# Design review: a minibinder against an OmpR/PhoB-type domain

The starting design was a 72-residue helical minibinder that lay with helices 1 and 3 against its target, a bacterial OmpR/PhoB-type domain-containing protein.

Target: MSQLVTRQGKKITLKPREYELLEYLMRHAGQVVTRTMLLEDVWDFHFDPQTSVVESHISRLRSKIDRGFPVELLATIRGAGYRLGGD

Starting binder: QSVESRIRQIIATMHNVSENSSIETAIKEYNILSSKLAELAKKYPKHRKLAEGAIRFLGRLLQDALDDANDD

Co-folded model of the target and the binder:
């Protein structure tokens, strides 16, 4: 079941996993969250599958929350992970 | 080919199907691949917890595909 969020008055519809991903990132706002943290805490999977599952969902989430906005909230920190906010 | 590598291959197959195929195909592959993981869990007791966790992870991938198919 899709979830509704807003950014600056604009409504954004997120699929369930995308919403869980955003909620997790918001709890860690301003902090770098690693791929391993996301697999464990969002997918409840404690083994590295060596697939792009996390990357695919991050890409979809970013396209929904940052598209059409001048400031990008969701950053990729090369070699480390992802961060929501903080710059 | 190690048991861990076989599990990774199964997960990679399911991920690709969940993103790139019809929901009917994704359900069909989920049933096949989860059965393969169940066989690995039975055959390799040392990897039972990993194989069972992978079955649950495949279920999450299928659920994501179902959510995409049913999106308004």
């Amino acid at each position: 079941m899709s979830q509704l969020v807003t950014r600056q008055g604009k409504k954004i519809t997120l699929k369930p996993r995308e919403y869980e991903l955003l909620e997790y990132l918001m709890r860690h706002a301003g902090q770098v969250v690693t791929r391993t943290m996301l697999l464990e805490d969002v997918w409840d999977f404690h083994f590295d599958p060596q697939t792009s599952v996390v990357e695919s969902h991050i890409s979809r989430l970013r396209s929904k929350i940052d598209r059409g906005f001048p400031v990008e909230l969701l950053a990729t920190i090369r070699g480390a992970g992802y961060r929501l906010g903080g710059d | 080919q190690s048991v861990e590598s076989r599990i990774r291959q199964i997960i990679a197959t399911m991920h690709n199907v969940s993103e790139n195929s019809s929901i009917e195909t994704a359900i069909k592959e989920y049933n096949i691949l989860s059965s393969k993981l169940a066989e690995l869990a039975k055959k390799y007791p040392k990897h039972r917890k990993l194989a069972e966790g992978a079955i649950r992870f495949l279920g999450r991938l299928l659920q994501d595909a179902l959510d995409d198919a049913n999106d308004d």

Binder E4, R8, I11, L50, A54 and F57 gathered around the target loop that carries F45, F47 and P49. Binder H15 and E19 met the following stretch, from target S52 to R60, while the binder's acidic end lay along target K15, P16 and R17. Every structure, gain, loss and neutral result here was estimated by computation, not measured.

## 1. D68A

The starting design served as the first reference, the running best on which mutations were made and judged. Binder D68 packed against target K15 and formed a salt bridge with it. D68A was computed to be about neutral and was not kept. Alanine only grazed K15, and hydrogen bonds from binder E19 to target S56 and binder D71 to target S2 disappeared. These contacts seemed dispensable in this background.

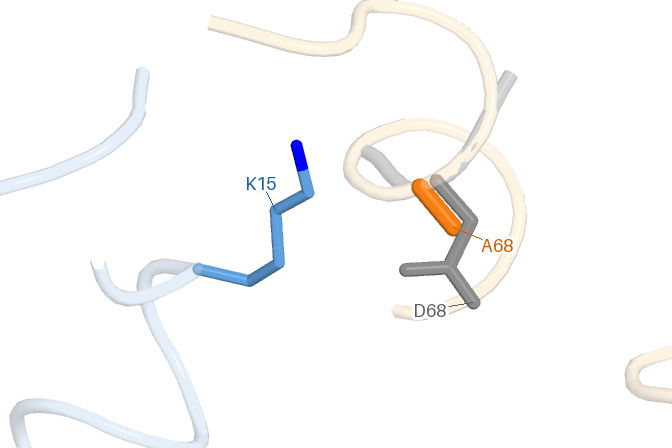
D68A beside target K15, with the old side chain gray, the new one orange and the target blue. Only one of the repeated predictions is pictured each time, with dashes for its possible hydrogen bonds; the text follows the consensus of the predictions, so the two can differ.

## 2. R8H

Binder R8, on helix 1, lay against target F47, P49 and Q50 and hydrogen-bonded to the backbone of D48. R8H brought a predicted loss. The variant could not be placed reliably, but histidine probably lacked the reach to span this loop.

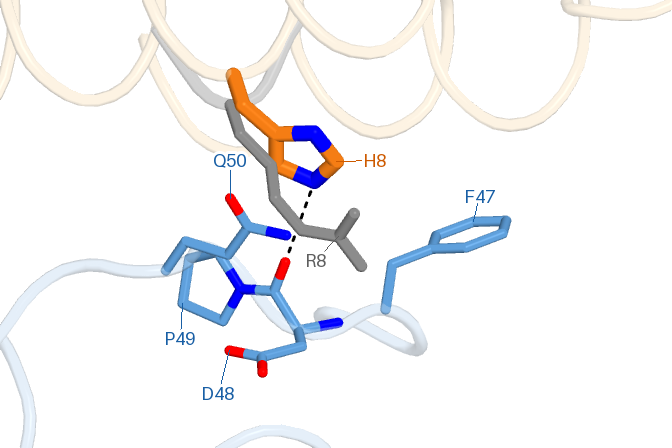
R8H with target F47, D48, P49 and Q50.

## 3. L50Y

This round replaced binder L50, which touched target F47 from helix 3, with tyrosine. The variant was inferior by the score. Its placement was uncertain; a larger, polar-tipped ring may have fitted less well than leucine.

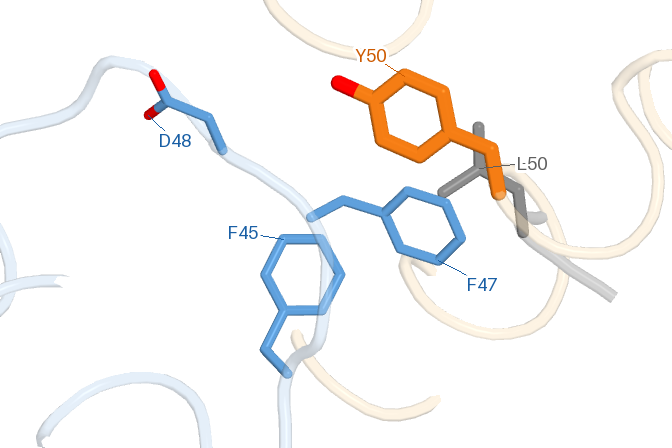
L50Y with target F45, F47 and D48.

## 4. I11V/L50K

Binder I11 rested on target F45 and P49, and binder L50 on target F47. Together, I11V/L50K was computed to be unfavorable, and no dependable pose emerged. Shortening one hydrophobic side chain and charging the other could each have weakened the packing, so neither can be singled out.

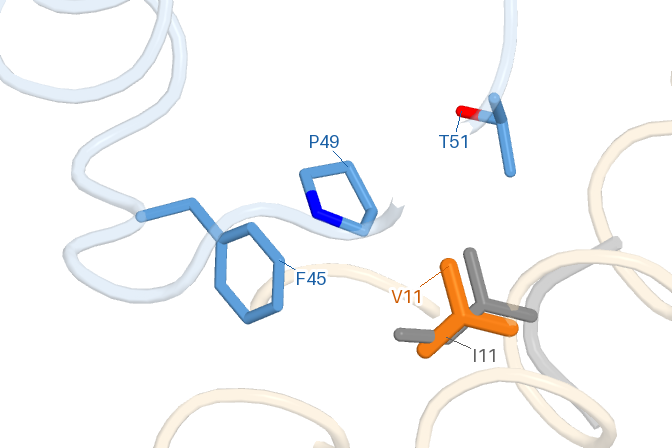
I11V with target F45, P49 and T51.

## 5. F57L

F57L removed a ring on binder helix 3 that contacted target W43, F45, P49 and V53. The predicted loss was large. The binder had no well-defined position, plausibly because leucine could not cover this broad hydrophobic patch.

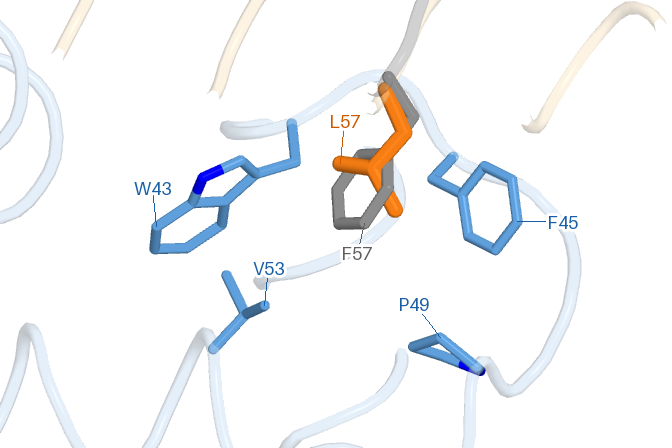
F57L with target W43, F45, P49 and V53.

## 6. I11V/D67L

Here I11V, at the contact with target F45 and P49, was paired with D67L, where the binder's aspartate lay on target P16. The pair was far inferior by the score and gave no trustworthy pose. I11V had now appeared in two predicted losses, but never alone, so its share remained unknown.

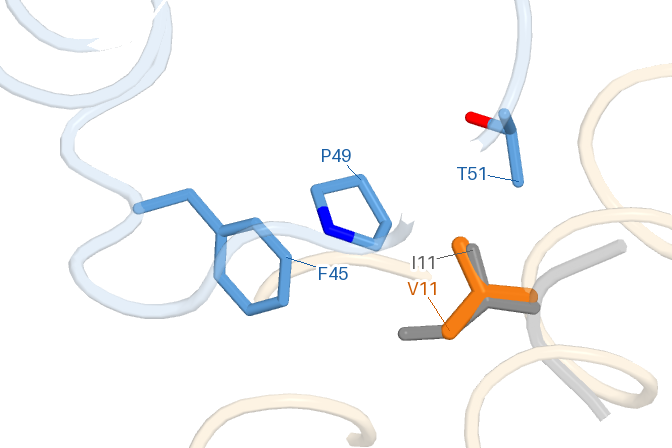
I11V beside target F45, P49 and T51.

## 7. G53S

Binder G53, within helix 3, only brushed target F45. G53S gave a predicted gain and became the reference. Serine made similarly little contact, and binder E19 lost its hydrogen bond to target S56, so the contacts did not explain the gain. Replacing a flexible glycine may have steadied the helix.

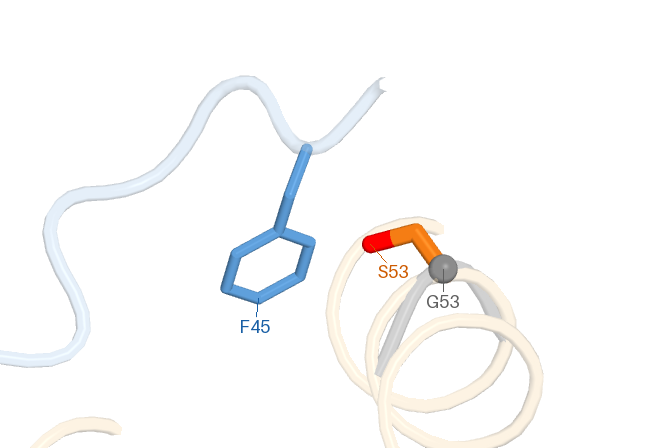
G53S with target F45.

## 8. H15F/R60K

Binder H15 sat against target S52 and V53. Binder R60 lay along target R17 and W43, with a hydrogen bond to the W43 backbone and a salt bridge to D44. H15F/R60K was computed to be strongly unfavorable. The binder took a different pose in which neither new residue held a steady target contact. This round alone could not apportion the loss.

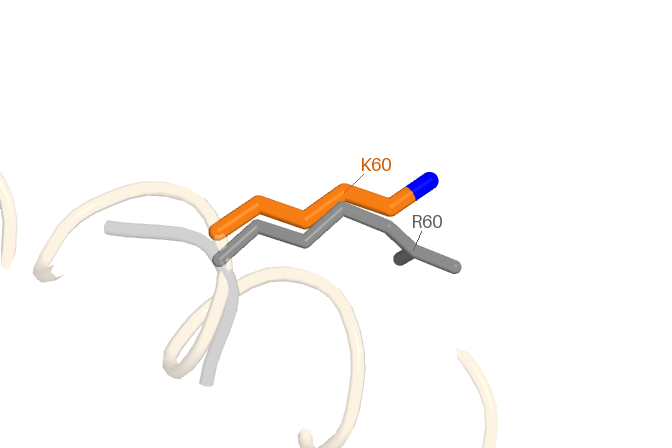
The binder's R60K mutation in close-up.

## 9. R60K

R60K was next made alone on the G53S reference, changing the binder arginine that met target R17, W43 and D44. It was superior by the score and was carried forward. Lysine still lay against R17 and W43, close to the like charge of R17, but lacked the arginine's hydrogen bond and salt bridge. Binder E19 regained its hydrogen bond to target S56.

That trade did not clearly explain the gain. The result did implicate H15F, alone or in combination, in the previous round's loss.

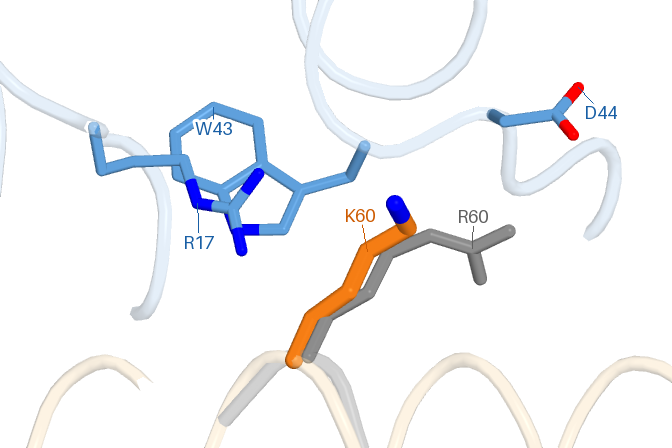
R60K with target R17, W43 and D44.

## 10. D68A

D68A again removed the binder aspartate paired with target K15, now in the G53S/R60K reference. A large predicted loss followed, with no reliable placement. Since the same mutation had been neutral in round 1, the value of this charge apparently depended on the rest of the binder.

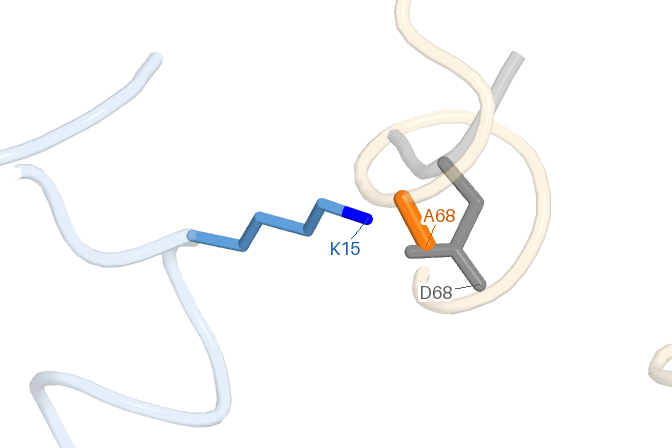
D68A with target K15.

## 11. A54S

A54S added a hydroxyl to binder A54, which packed against target F45. By the score, the variant was far inferior to the reference. Its pose was unresolved, leaving no contacts to explain the loss. This particular background may have accommodated the hydroxyl poorly.

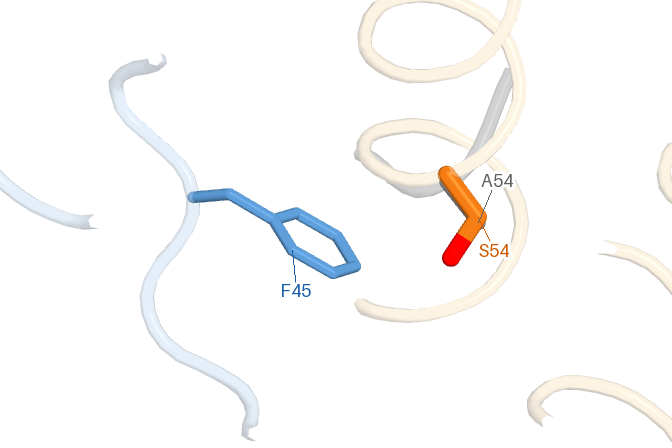
A54S with target F45.

## 12. E4Y

Binder E4, near the start of helix 1, leaned on target F47. E4Y was computed to be highly unfavorable. The binder adopted another pose, and tyrosine found no lasting target contact. The ring may have been too bulky for the original arrangement, or the glutamate may have helped to maintain it.

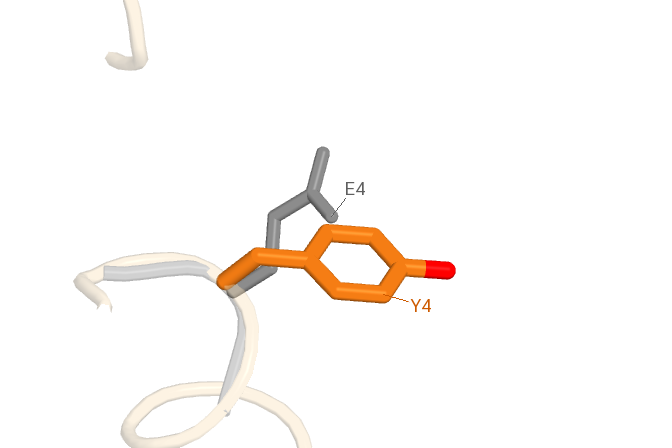
The binder's E4Y mutation in close-up.

## 13. T13K

Binder T13, also on helix 1, had no consistent contact with the target. T13K produced a large predicted loss. Lysine made no steady contact either, yet the pose shifted: binder R8 came off target P49, binder A54 came off target F45, and binder E19 lost its hydrogen bond to target S56. The effect was presumably indirect.

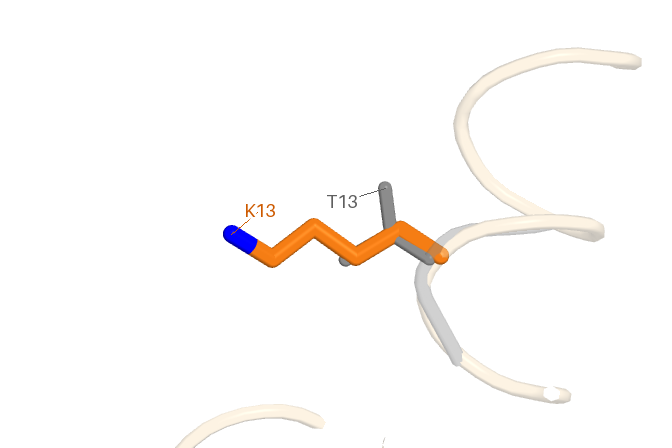
The binder's T13K mutation in close-up.

## 14. Y30F/A54S

This round combined A54S, at the contact with target F45, with Y30F on binder helix 2, where tyrosine had no steady target contact. The pair was computed to be favorable and joined G53S/R60K in the reference. Binder S54 still packed against F45, and F30 stayed off the interface.

A54S alone had been strongly unfavorable on the same reference, so Y30F made the difference when serine was present, perhaps by adjusting packing within the binder. Y30F was not tried alone, which left open whether serine contributed anything.

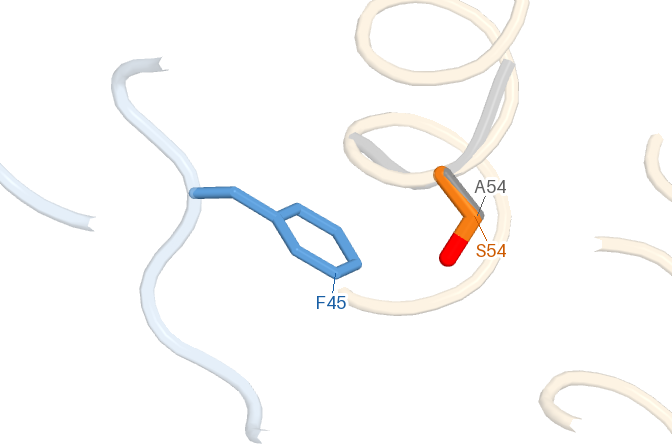
A54S beside target F45.

## 15. L50P

L50P put proline into binder helix 3, where leucine met target F47. The outcome was a predicted loss. Proline held no steady contact and the pose shifted; target K15 gained a salt bridge with binder D71 but lost its packing with binder D68. Proline probably disturbed the helix as well as giving up the F47 contact.

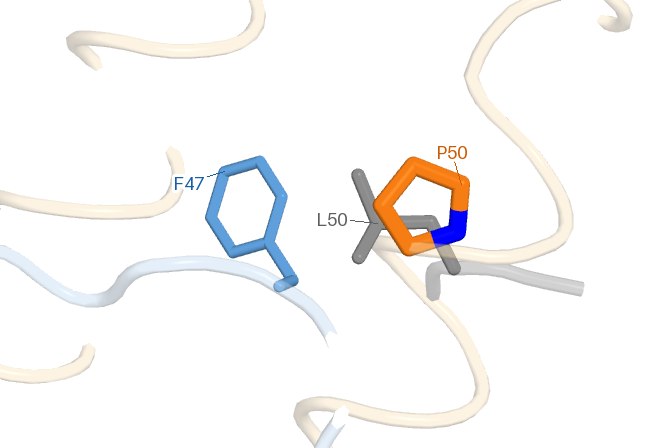
L50P with target F47.

## 16. H15W

H15W enlarged the binder histidine that rested on target S52 and V53. The variant was superior by the score and became the reference. Tryptophan spread over target T51, S52, V53 and S56 and hydrogen-bonded to S52. Binder D71 gained a salt bridge with target K15. Contacts from binder R8 to target P49 and binder F57 to target L39 were lost, as was binder E19's hydrogen bond to target S56.

The indole likely suited this partly polar patch by combining a broad surface with a hydrogen-bond donor. Phenylalanine, tried only alongside R60K, has no such donor.

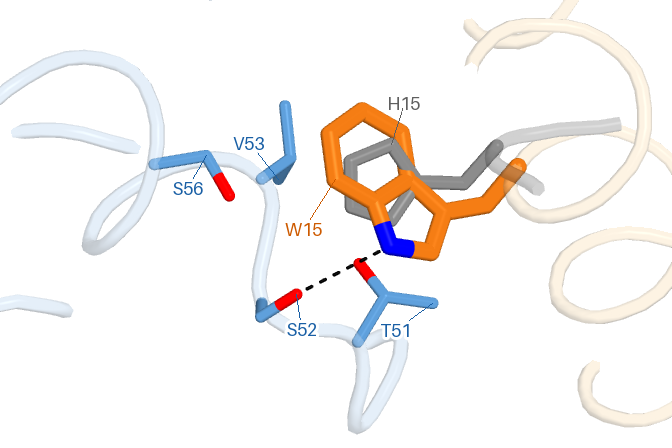
H15W with target T51, S52, V53 and S56.

## The best design and what the target favors

The best design carried H15W/Y30F/G53S/A54S/R60K. It was far superior to the start by the score, and its interface was predicted with confidence.

Final binder: QSVESRIRQIIATMWNVSENSSIETAIKEFNILSSKLAELAKKYPKHRKLAESSIRFLGKLLQDALDDANDD

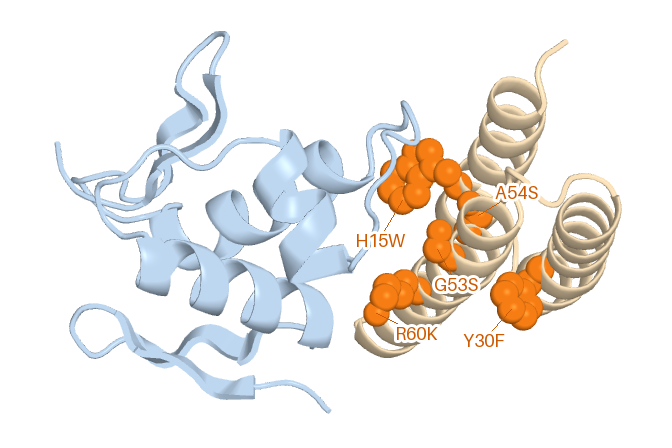
The final complex, with the target pale blue, the binder pale orange and the side chains that differ from the start as orange spheres.

The predictions favor a binder that covers target W43, F45, F47 and P49 with well-fitted hydrophobic side chains: aromatic F57, aliphatic L50 and probably I11. Beside them, the long binder R8 reaches the backbone of target D48. Small residues at binder positions 53 and 54 face target F45, with serine preferred to glycine at 53 and accepted at 54 only alongside F30.

Around this center, the predictions favor a large, hydrogen-bonding ring at binder position 15 and lysine over arginine at binder position 60. Acidic side chains complement the target's basic ones: binder E19 pairs with target R60, binder D64 with target R17, and binder D71 with target K15, although none of those three was varied.

The predictions disfavor shortening binder R8 or F57, placing tyrosine or proline at position 50, and making E4Y or T13K. Binder D68 is best retained, since its removal was neutral in one background and a large predicted loss in another. Positions off the interface mattered too, so a mutation needs reassessing whenever the surrounding sequence changes.